Nanobody designs against the putative ribosomal N-acetyltransferase YdaF

Target, bacterial YdaF: MEIDTDIRLNSKRCSLRYIEESDIPYIFSASRYEGFTDGMLWSPPESEMQLVEPFKNNVKAWREGKGYCFTIETIEKADFLGRITIRKTDALGVWDIGFWIHPEHQGNGYMSEAVQLIIEFGFTQLKANAIQACYALWNKASQSVLRNNGFEFVKYLPEGFLKNGKWVEENLVELIAKKWLENTEQVQAMDAKRPHQWCKC

Starting nanobody, numbered sequentially rather than by an antibody scheme: EVQLVESGGGLVQAGGSLRLSCAASGSISRFMGMGWYRQAPGKQRVVVASILFLSASLYSNSVKGRFTISRDNAKNTVYLQMNSLKPEDTAVYYCWLEDVDNEEYWGQGTQVTVSS

Structure prediction before any mutation:
């Protein structure tokens, strides 16, 4: 399974696209906000140059089919909004997502749109069986976005990850492909002439 | 069985517009994706645009801002609005559908030719 870098996923206002080196200044800008990375594994870089190696790592992961890092931008003017990544886990068919929005763009619903896009990508293009996410216990925005997209609690992680010598506590949540398909109430009108009867399975 | 019928191809000058239609017939309860691939002479068939299970649209970045995919659920039809056409958009355009069981269906293809 190989995903072309020449793709773009669109919602109403957001587009997910392949990363570019020109994104680095915007990532750096976000990291200048106090506390921005507190719920994330990475720490604020001291310069844009320190973001070059992470960029290369994301390029390699995409090429190897291990992780797909997207830039989130507006559709109309291509304003940088943030990042969203879907990565393989050690469990077959289980993928993990991580995401953030630049502080100047938070609170506008962009994250919910981006999460919906990555969920559809994961289930339809990556053929994921399940998608997981972790969020720090204090991160109410991520909790709400994930809950509203149908993620369900799996377990509490008192030692989620180590940040500045202290454990960040997290919750692990999951969305299973079968449940995602069942939870959608969309009845596609592709068979409007067909009588409403059982599937002949 | 699912049948996909494309229409709307043709010859157009660079900068022009075309609208492709794909009508689906047969027994389809739900789909994972429906949309358009294209194959230029001597090249592999590649995705142009698709509508995914709910509301997400997938595009090739090469058609960014120029092409728009949409659907009419009442008519079981998807459309590809192609604006600002370039000679490199010249290809056979195939309608494509993947159902929820991962079975794929293809149309016969419609030629789009963009002259300079």
């Amino acid at each position: 399974m190989e995903i072309d870098t020449d793709i773009r996923l669109n919602s109403k206002r957001c587009s997910l696209r392949y990363i570019e080196e020109s994104d680095i200044p915007y990532i750096f800008s976000a990291s200048r906000y106090e506390g921005f990375t507190d719920g994330m594994l990475w720490s604020p870089p001291e310069s844009e140059m320190q973001l070059v190696e992470p960029f290369k790592n994301n390029v390699k992961a995409w090429r190897e089919g291990k992780g797909y890092c997207f830039t989130i931008e507006t559709i109309e003017k291509a304003d940088f909004l943030g990042r969203i990544t879907i990565r393989k886990t050690d469990a077959l068919g289980v993928w993990d997502i991580g995401f953030w929005i630049h502080p100047e763009h938070q609170g506008n619903g962009y994250m919910s749109e981006a999460v919906q896009l990555i969920i559809e990508f994961g289930f339809t293009q990556l053929k994921a069986n399940a998608i997981q996410a972790c969020y720090a216990l204090w991160n109410k925005a991520s909790q709400s976005v994930l809950r509203n997209n149908g993620f369900e609690f799996v377990k509490y992680l008192p030692e989620g990850f180590l940040k500045n010598g202290k454990w960040v506590e997290e919750n692990l949540v999951e969305l299973i492909a079968k449940k995602w398909l069942e939870n959608t109430e969309q009845v596609q009108a592709m068979d409007a002439k067909r009588p409403h009867q059982w599937c002949k399975c | 069985e699912v049948q996909l019928v494309e229409s709307g191809g043709g010859l157009v000058q660079a900068g022009g517009s075309l609208r492709l239609s794909c009508a689906a017939s047969g027994s389809i309860s739900r789909f994972m994706g429906m949309g358009w691939y294209r194959q230029a002479p001597g090249k592999q068939r590649v995705v142009v645009a698709s509508i995914l299970f709910l509301s997400a649209s997938l595009y090739s970045n090469s058609v960014k801002g120029r092409f728009t995919i949409s659907r009419d659920n009442a008519k079981n039809t998807v459309y590809l609005q192609m604006n600002s056409l370039k000679p490199e958009d010249t290809a056979v355009y195939y309608c494509w559908l993947e159902d929820v069981d991962n079975e794929e269906y293809w149309g016969q293809g419609t030629q789009v030719t963009v002259s300079s």

All structures and binding outcomes here are computed predictions, and none was measured in an assay.

Design 1. The F31L/L52P variant, set against the starting nanobody, was predicted to be a far weaker binder. F31, in CDR1, had rested against target Q188 and M190, and L52, in CDR2, against target E120. The variant could not be placed reliably. Proline may have distorted CDR2, but the paired swaps could not be judged separately. The starting nanobody remained the baseline.

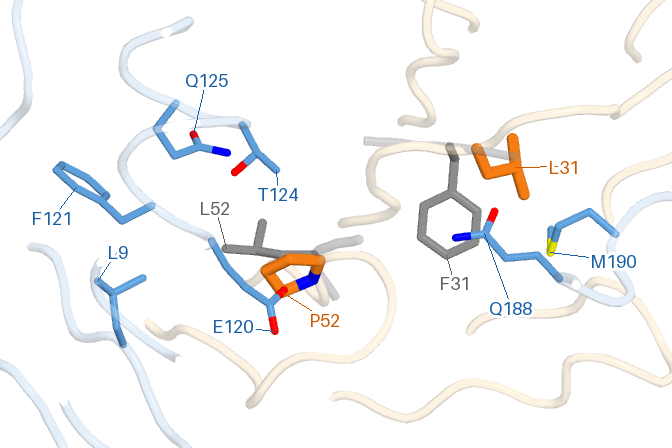
F31L and L52P, laid onto the earlier pose near target E120, Q188 and M190, with old side chains gray, new ones orange and target residues blue. These views use one predicted model apiece and draw its polar contacts as dashes; the text goes by what most predictions agree on, which may be fewer bonds.

Design 2. With M32L and S57L, predicted engagement with the target intensified. In CDR1, L32 kept methionine's contact with target T124 but lost that with L181. In CDR2, L57 preserved serine's backbone pairing with target N10, while binder S55 lost a backbone hydrogen bond to target E120. These contacts did not explain the gain, and neither swap was tested alone. Both were carried forward as the new baseline.

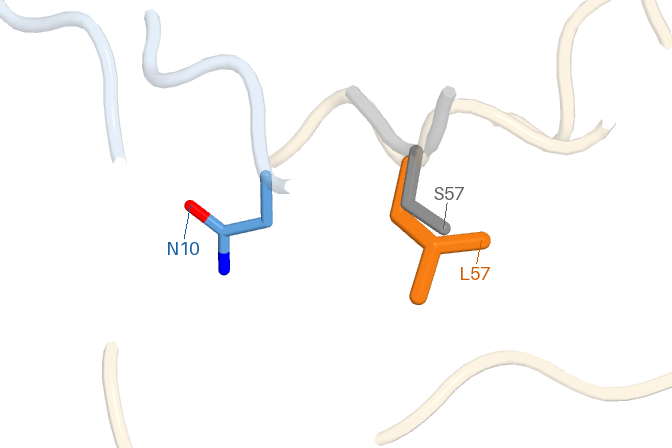
S57L beside target N10.

Design 3. L32I appeared, in the model, to hurt binding severely. Leucine had sat against target T124, whereas its isomer yielded no dependable pose. Isoleucine branches next to the backbone, unlike leucine and methionine, so shape probably mattered here more than hydrophobicity alone. L32 was retained.

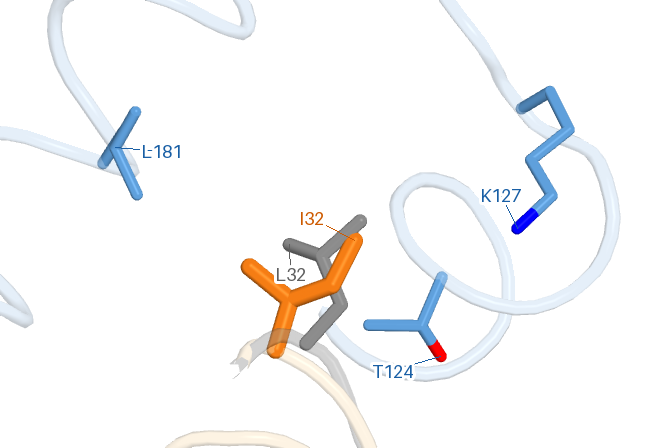
L32I near target T124, K127 and L181.

Design 4. The R30L variant was a weaker predicted binder than the baseline. R30, in CDR1, had formed a salt bridge with target E185. Leucine still touched E185 and also reached Q188, but the added packing apparently did not replace a charged, hydrogen-bonding side chain on this polar helix surface. The swap was dropped.

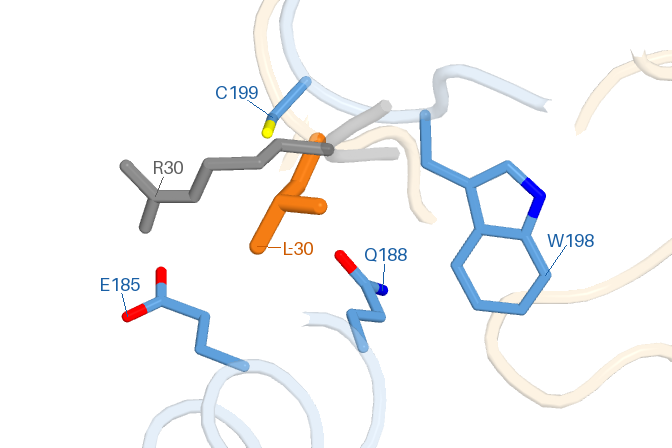
R30L near target E185 and Q188.

Design 5. Modelled engagement faded sharply with the CDR2 swaps L54N and L57F. L54 had lain against target E120, W180 and T184, and L57 had paired with the backbone of target N10. No credible pose remained. Asparagine may have been too polar beside the tryptophan, or phenylalanine too bulky at 57, and the pair could not distinguish these explanations. Both leucines stayed.

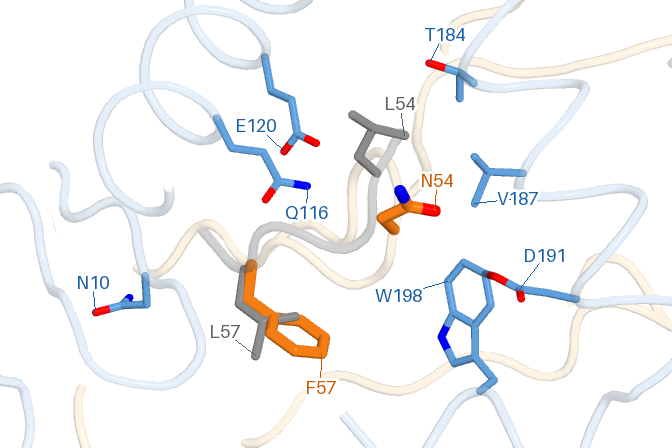
L54N and L57F near target N10, E120 and T184.

Design 6. L57Y was computed to hurt binding badly. Tyrosine kept the same backbone pairing with target N10 as leucine, so the contacts offered no explanation. A large, rigid ring may have fitted poorly where serine and leucine had been accommodated. The baseline was unchanged.

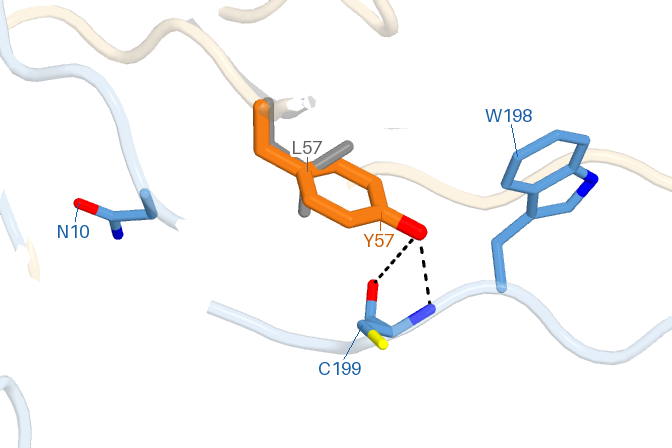
L57Y near target N10, W198 and C199.

Design 7. Compared with the baseline, the R30Y variant was predicted to be a much weaker binder. Tyrosine spread over target E185, Q188 and A189, and binder L58 gained a contact with target I7, but arginine's salt bridge to E185 was gone. As with leucine, broader packing seemed a poor exchange for a flexible, positive side chain near the glutamate. R30 was kept.

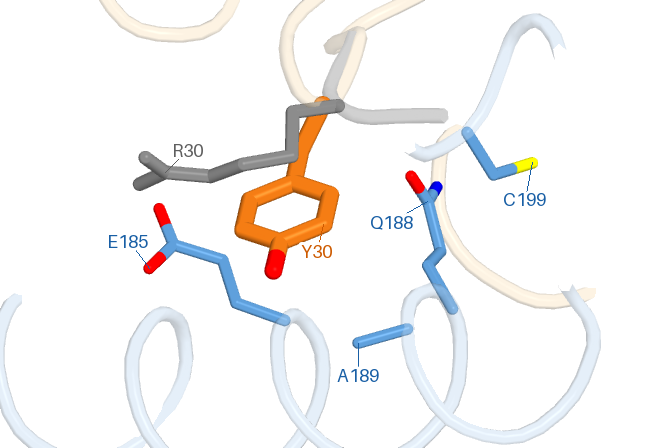
R30Y near target E185, Q188 and A189.

Design 8. Predicted engagement remained about steady with F53Y. Like phenylalanine, this CDR2 tyrosine lay against target W180, L181, T184 and Q188, with backbone hydrogen bonds to E120 and Q188. It added hydrogen bonds to T184 and the L181 backbone but lost contact with E185. Binder R30 also traded its E185 salt bridge for a hydrogen bond to the target L181 backbone, suggesting that arginine could be useful in more than one way. Gains and losses may have cancelled, and F53 stayed.

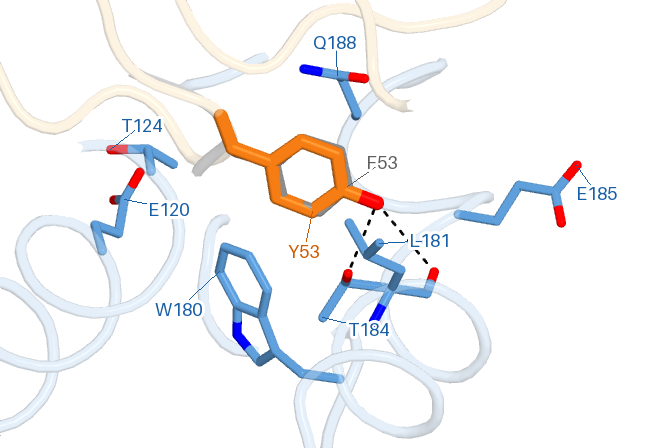
F53Y among target W180, L181, T184 and Q188.

Design 9. The prediction for Y59D was a large loss of binding. Aspartate, in CDR2, kept tyrosine's backbone pairing with target R8 and added a hydrogen bond to N10. However, the pose shifted, and framework S60 lost its hydrogen bond to target D6. A small, charged group was evidently a poor substitute for a ring, even beside an arginine. The swap was discarded.

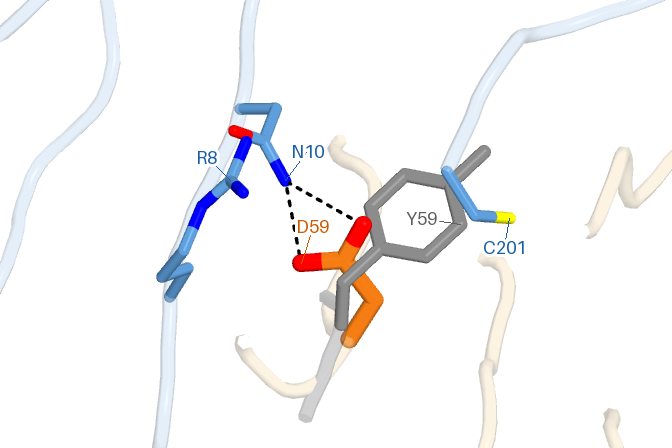
Y59D near target R8, N10 and C201.

Design 10. The F53L/A56Y variant was modelled as a far weaker binder than the baseline. F53 had covered the target helix from W180 to Q188, and A56, also in CDR2, had sat against target E120 with a backbone hydrogen bond to it. The variant's position was left uncertain. Removing the ring at 53, crowding 56 or both could have been responsible. Neither swap was kept.

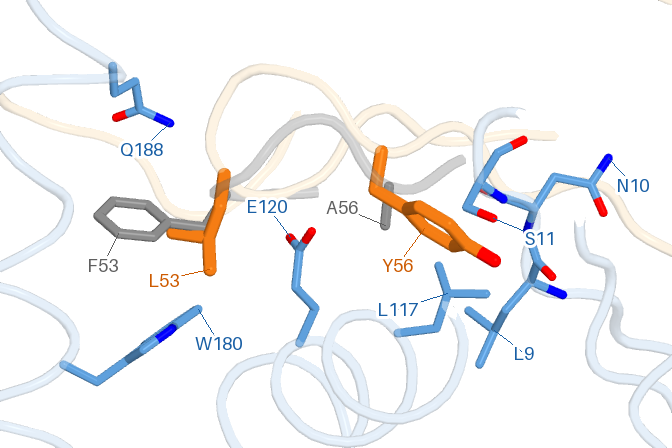
F53L and A56Y, laid onto the earlier pose near target L117, E120, W180 and Q188.

Design 11. With S55G, engagement was predicted to strengthen. Serine had only grazed target E120 and D191, and glycine only grazed E120, while binder F53 lost its packing against target Q188. Direct contacts therefore did not account for the improvement. Glycine permits backbone angles that strain other residues, and may have eased CDR2 into its bound shape. This design became the baseline.

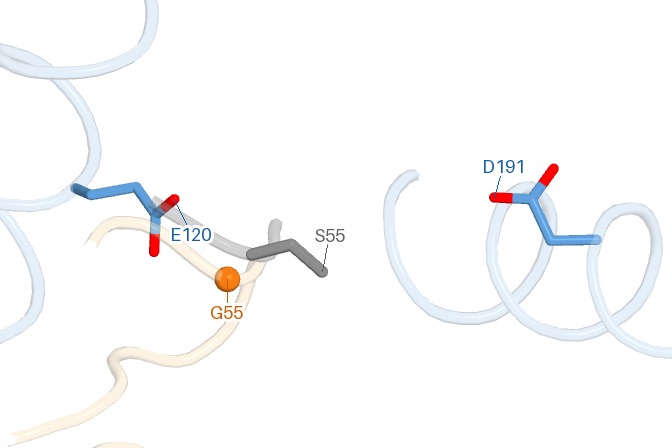
S55G near target E120 and D191.

Design 12. L57V looked strongly detrimental to predicted binding. Leucine had paired with the backbone of target N10, but valine gave no trustworthy pose. Valine generally suits strands, yet its branch beside the backbone may have crowded this site. With the tyrosine result, this pointed to a specific shape requirement. L57 was retained.

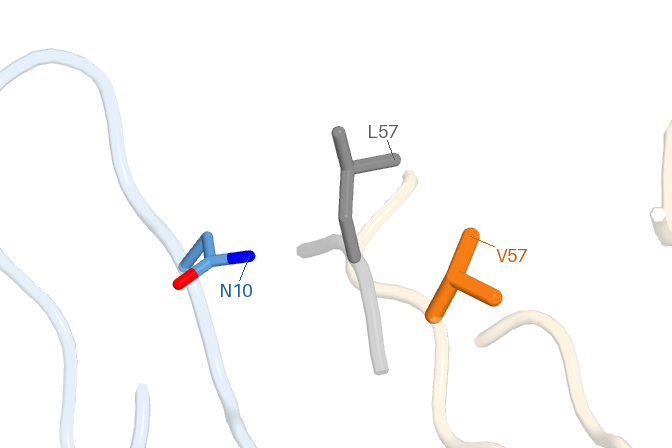
L57V beside target N10.

Design 13. Relative to the baseline, the L58P variant was a much weaker binder in the prediction. L58, in CDR2, had contacted target L9 and Q125, between binder residues paired with the target strand at R8 and N10. The variant had no well-defined pose. Proline lacks an amide hydrogen and restricts the backbone, so it probably disrupted this strand as well as removing leucine's packing. It was not adopted.

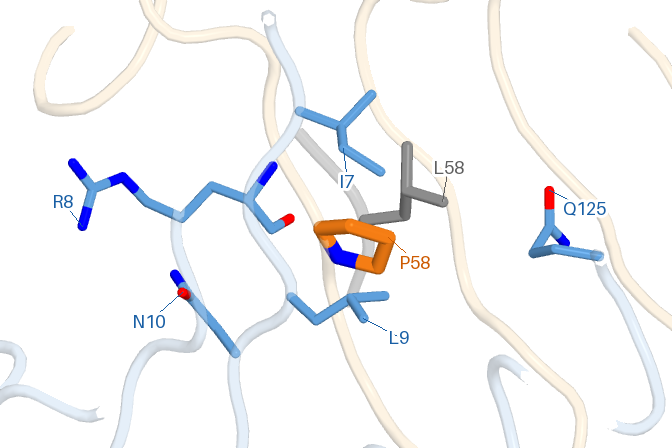
L58P, laid onto the earlier pose near target R8, L9, N10 and Q125.

Design 14. Computed engagement fell steeply with A56M. Alanine had fitted against target E120 while its backbone hydrogen-bonded to that residue, and methionine left no convincing pose. There was probably room for only a small side chain, which would also fit the result for the design carrying A56Y. A56 stayed.

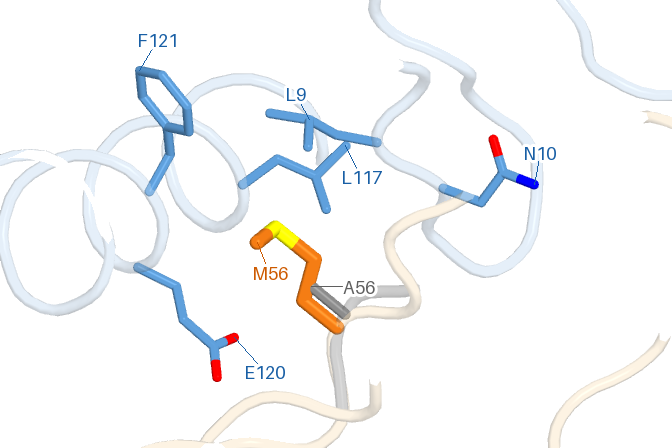
A56M near target L9, L117, E120 and F121.

Design 15. L52R was predicted to impair binding heavily. Leucine had rested against target E120, and although arginine might in principle have paired with that glutamate, the model found no reliable placement. With target L9 and F121 nearby, the site may have been too enclosed and nonpolar for a charge. The baseline stood.

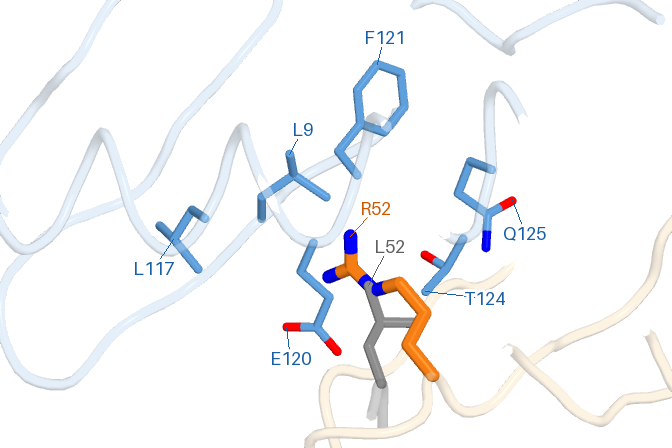
L52R near target L9, E120, F121 and T124.

Design 16. The Y59F variant, set against the baseline, was a stronger predicted binder. Phenylalanine kept tyrosine's backbone pairing with target R8 and added packing against R8, N10 and C201. Binder I51 reached target C199, and binder F31 and F53 regained contacts with target Q188, although framework N61 lost a backbone hydrogen bond to target D6. Losing the hydroxyl may have let the ring settle more closely, consistent with aspartate's poor showing here. Y59F joined the baseline.

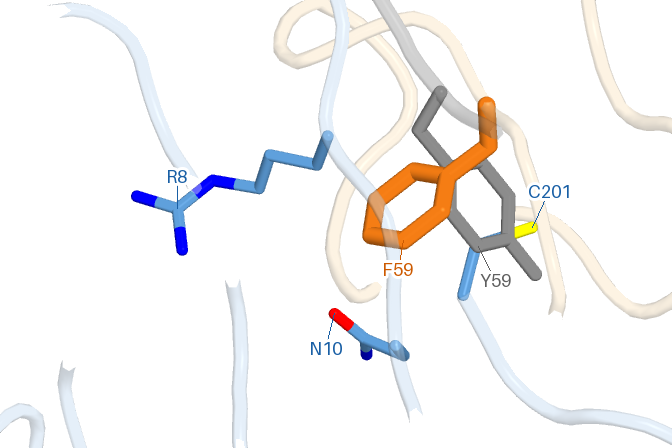
Y59F near target R8, N10 and C201.

Design 17. With L52F, modelled engagement held roughly level. The ring extended leucine's contact with target E120 to L9, T124 and Q125, and binder R19, R30 and L32 gained contacts with target W198, Q188 and W180, respectively. However, binder F53 lost its backbone hydrogen bonds to target E120 and Q188, and binder I51 left target C199. The site apparently accepted a larger nonpolar group at some cost to its neighbors. L52 was kept.

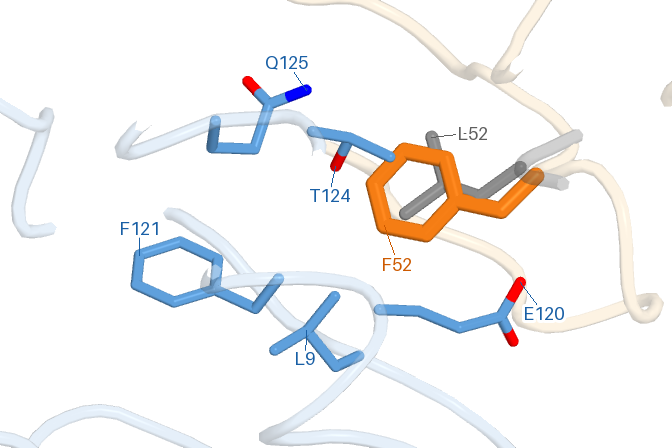
L52F among target L9, E120, T124 and Q125.

The best design overall was design 16, carrying M32L, S55G, S57L and Y59F. It was predicted to bind far better than the starting nanobody, and its interface was modelled with confidence.

Final sequence: EVQLVESGGGLVQAGGSLRLSCAASGSISRFLGMGWYRQAPGKQRVVVASILFLGALLFSNSVKGRFTISRDNAKNTVYLQMNSLKPEDTAVYYCWLEDVDNEEYWGQGTQVTVSS

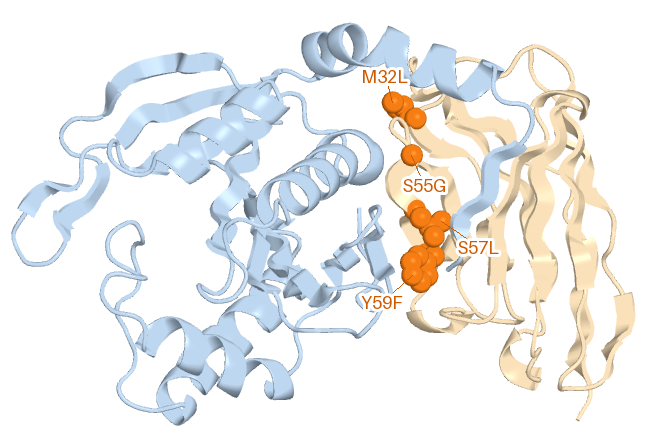
The final complex, with the target pale blue, the binder pale orange and side chains that differ from the start shown as orange spheres.

The predictions favored a binder that paired with the target's strands while covering the adjacent helices. Binder residues 57, 59 and 61 made backbone hydrogen bonds with target N10, R8 and D6. This stretch favored leucine at 57, against target C199 and C201, leucine at 58, against target I7, L9 and Q125, and phenylalanine at 59. Framework G65, F67, I69 and R71 paired with the target's C-terminal stretch from Q197 to C201, although no swap tested them.

On the helices, the backbone of binder residues 53, 54 and 56 hydrogen-bonded to target E120, while an aromatic ring at 53 and leucine at 54 covered target W180. The predictions also favored leucine or phenylalanine at 52, glycine at 55 and a small alanine at 56. In CDR1, they favored arginine at 30 near target E185 and leucine at 32 against target T124. CDR3 contributed a salt bridge from E98 to target K127, which was never varied.

The predictions disfavored branching beside the backbone at 32 and 57, tyrosine at 57, bulk at 56, proline at 58, arginine at 52, aspartate at 59, and leucine or tyrosine at 30. They favored side chains that fitted closely and left the backbone hydrogen bonds undisturbed, and extra contacts alone did not ensure better predicted binding.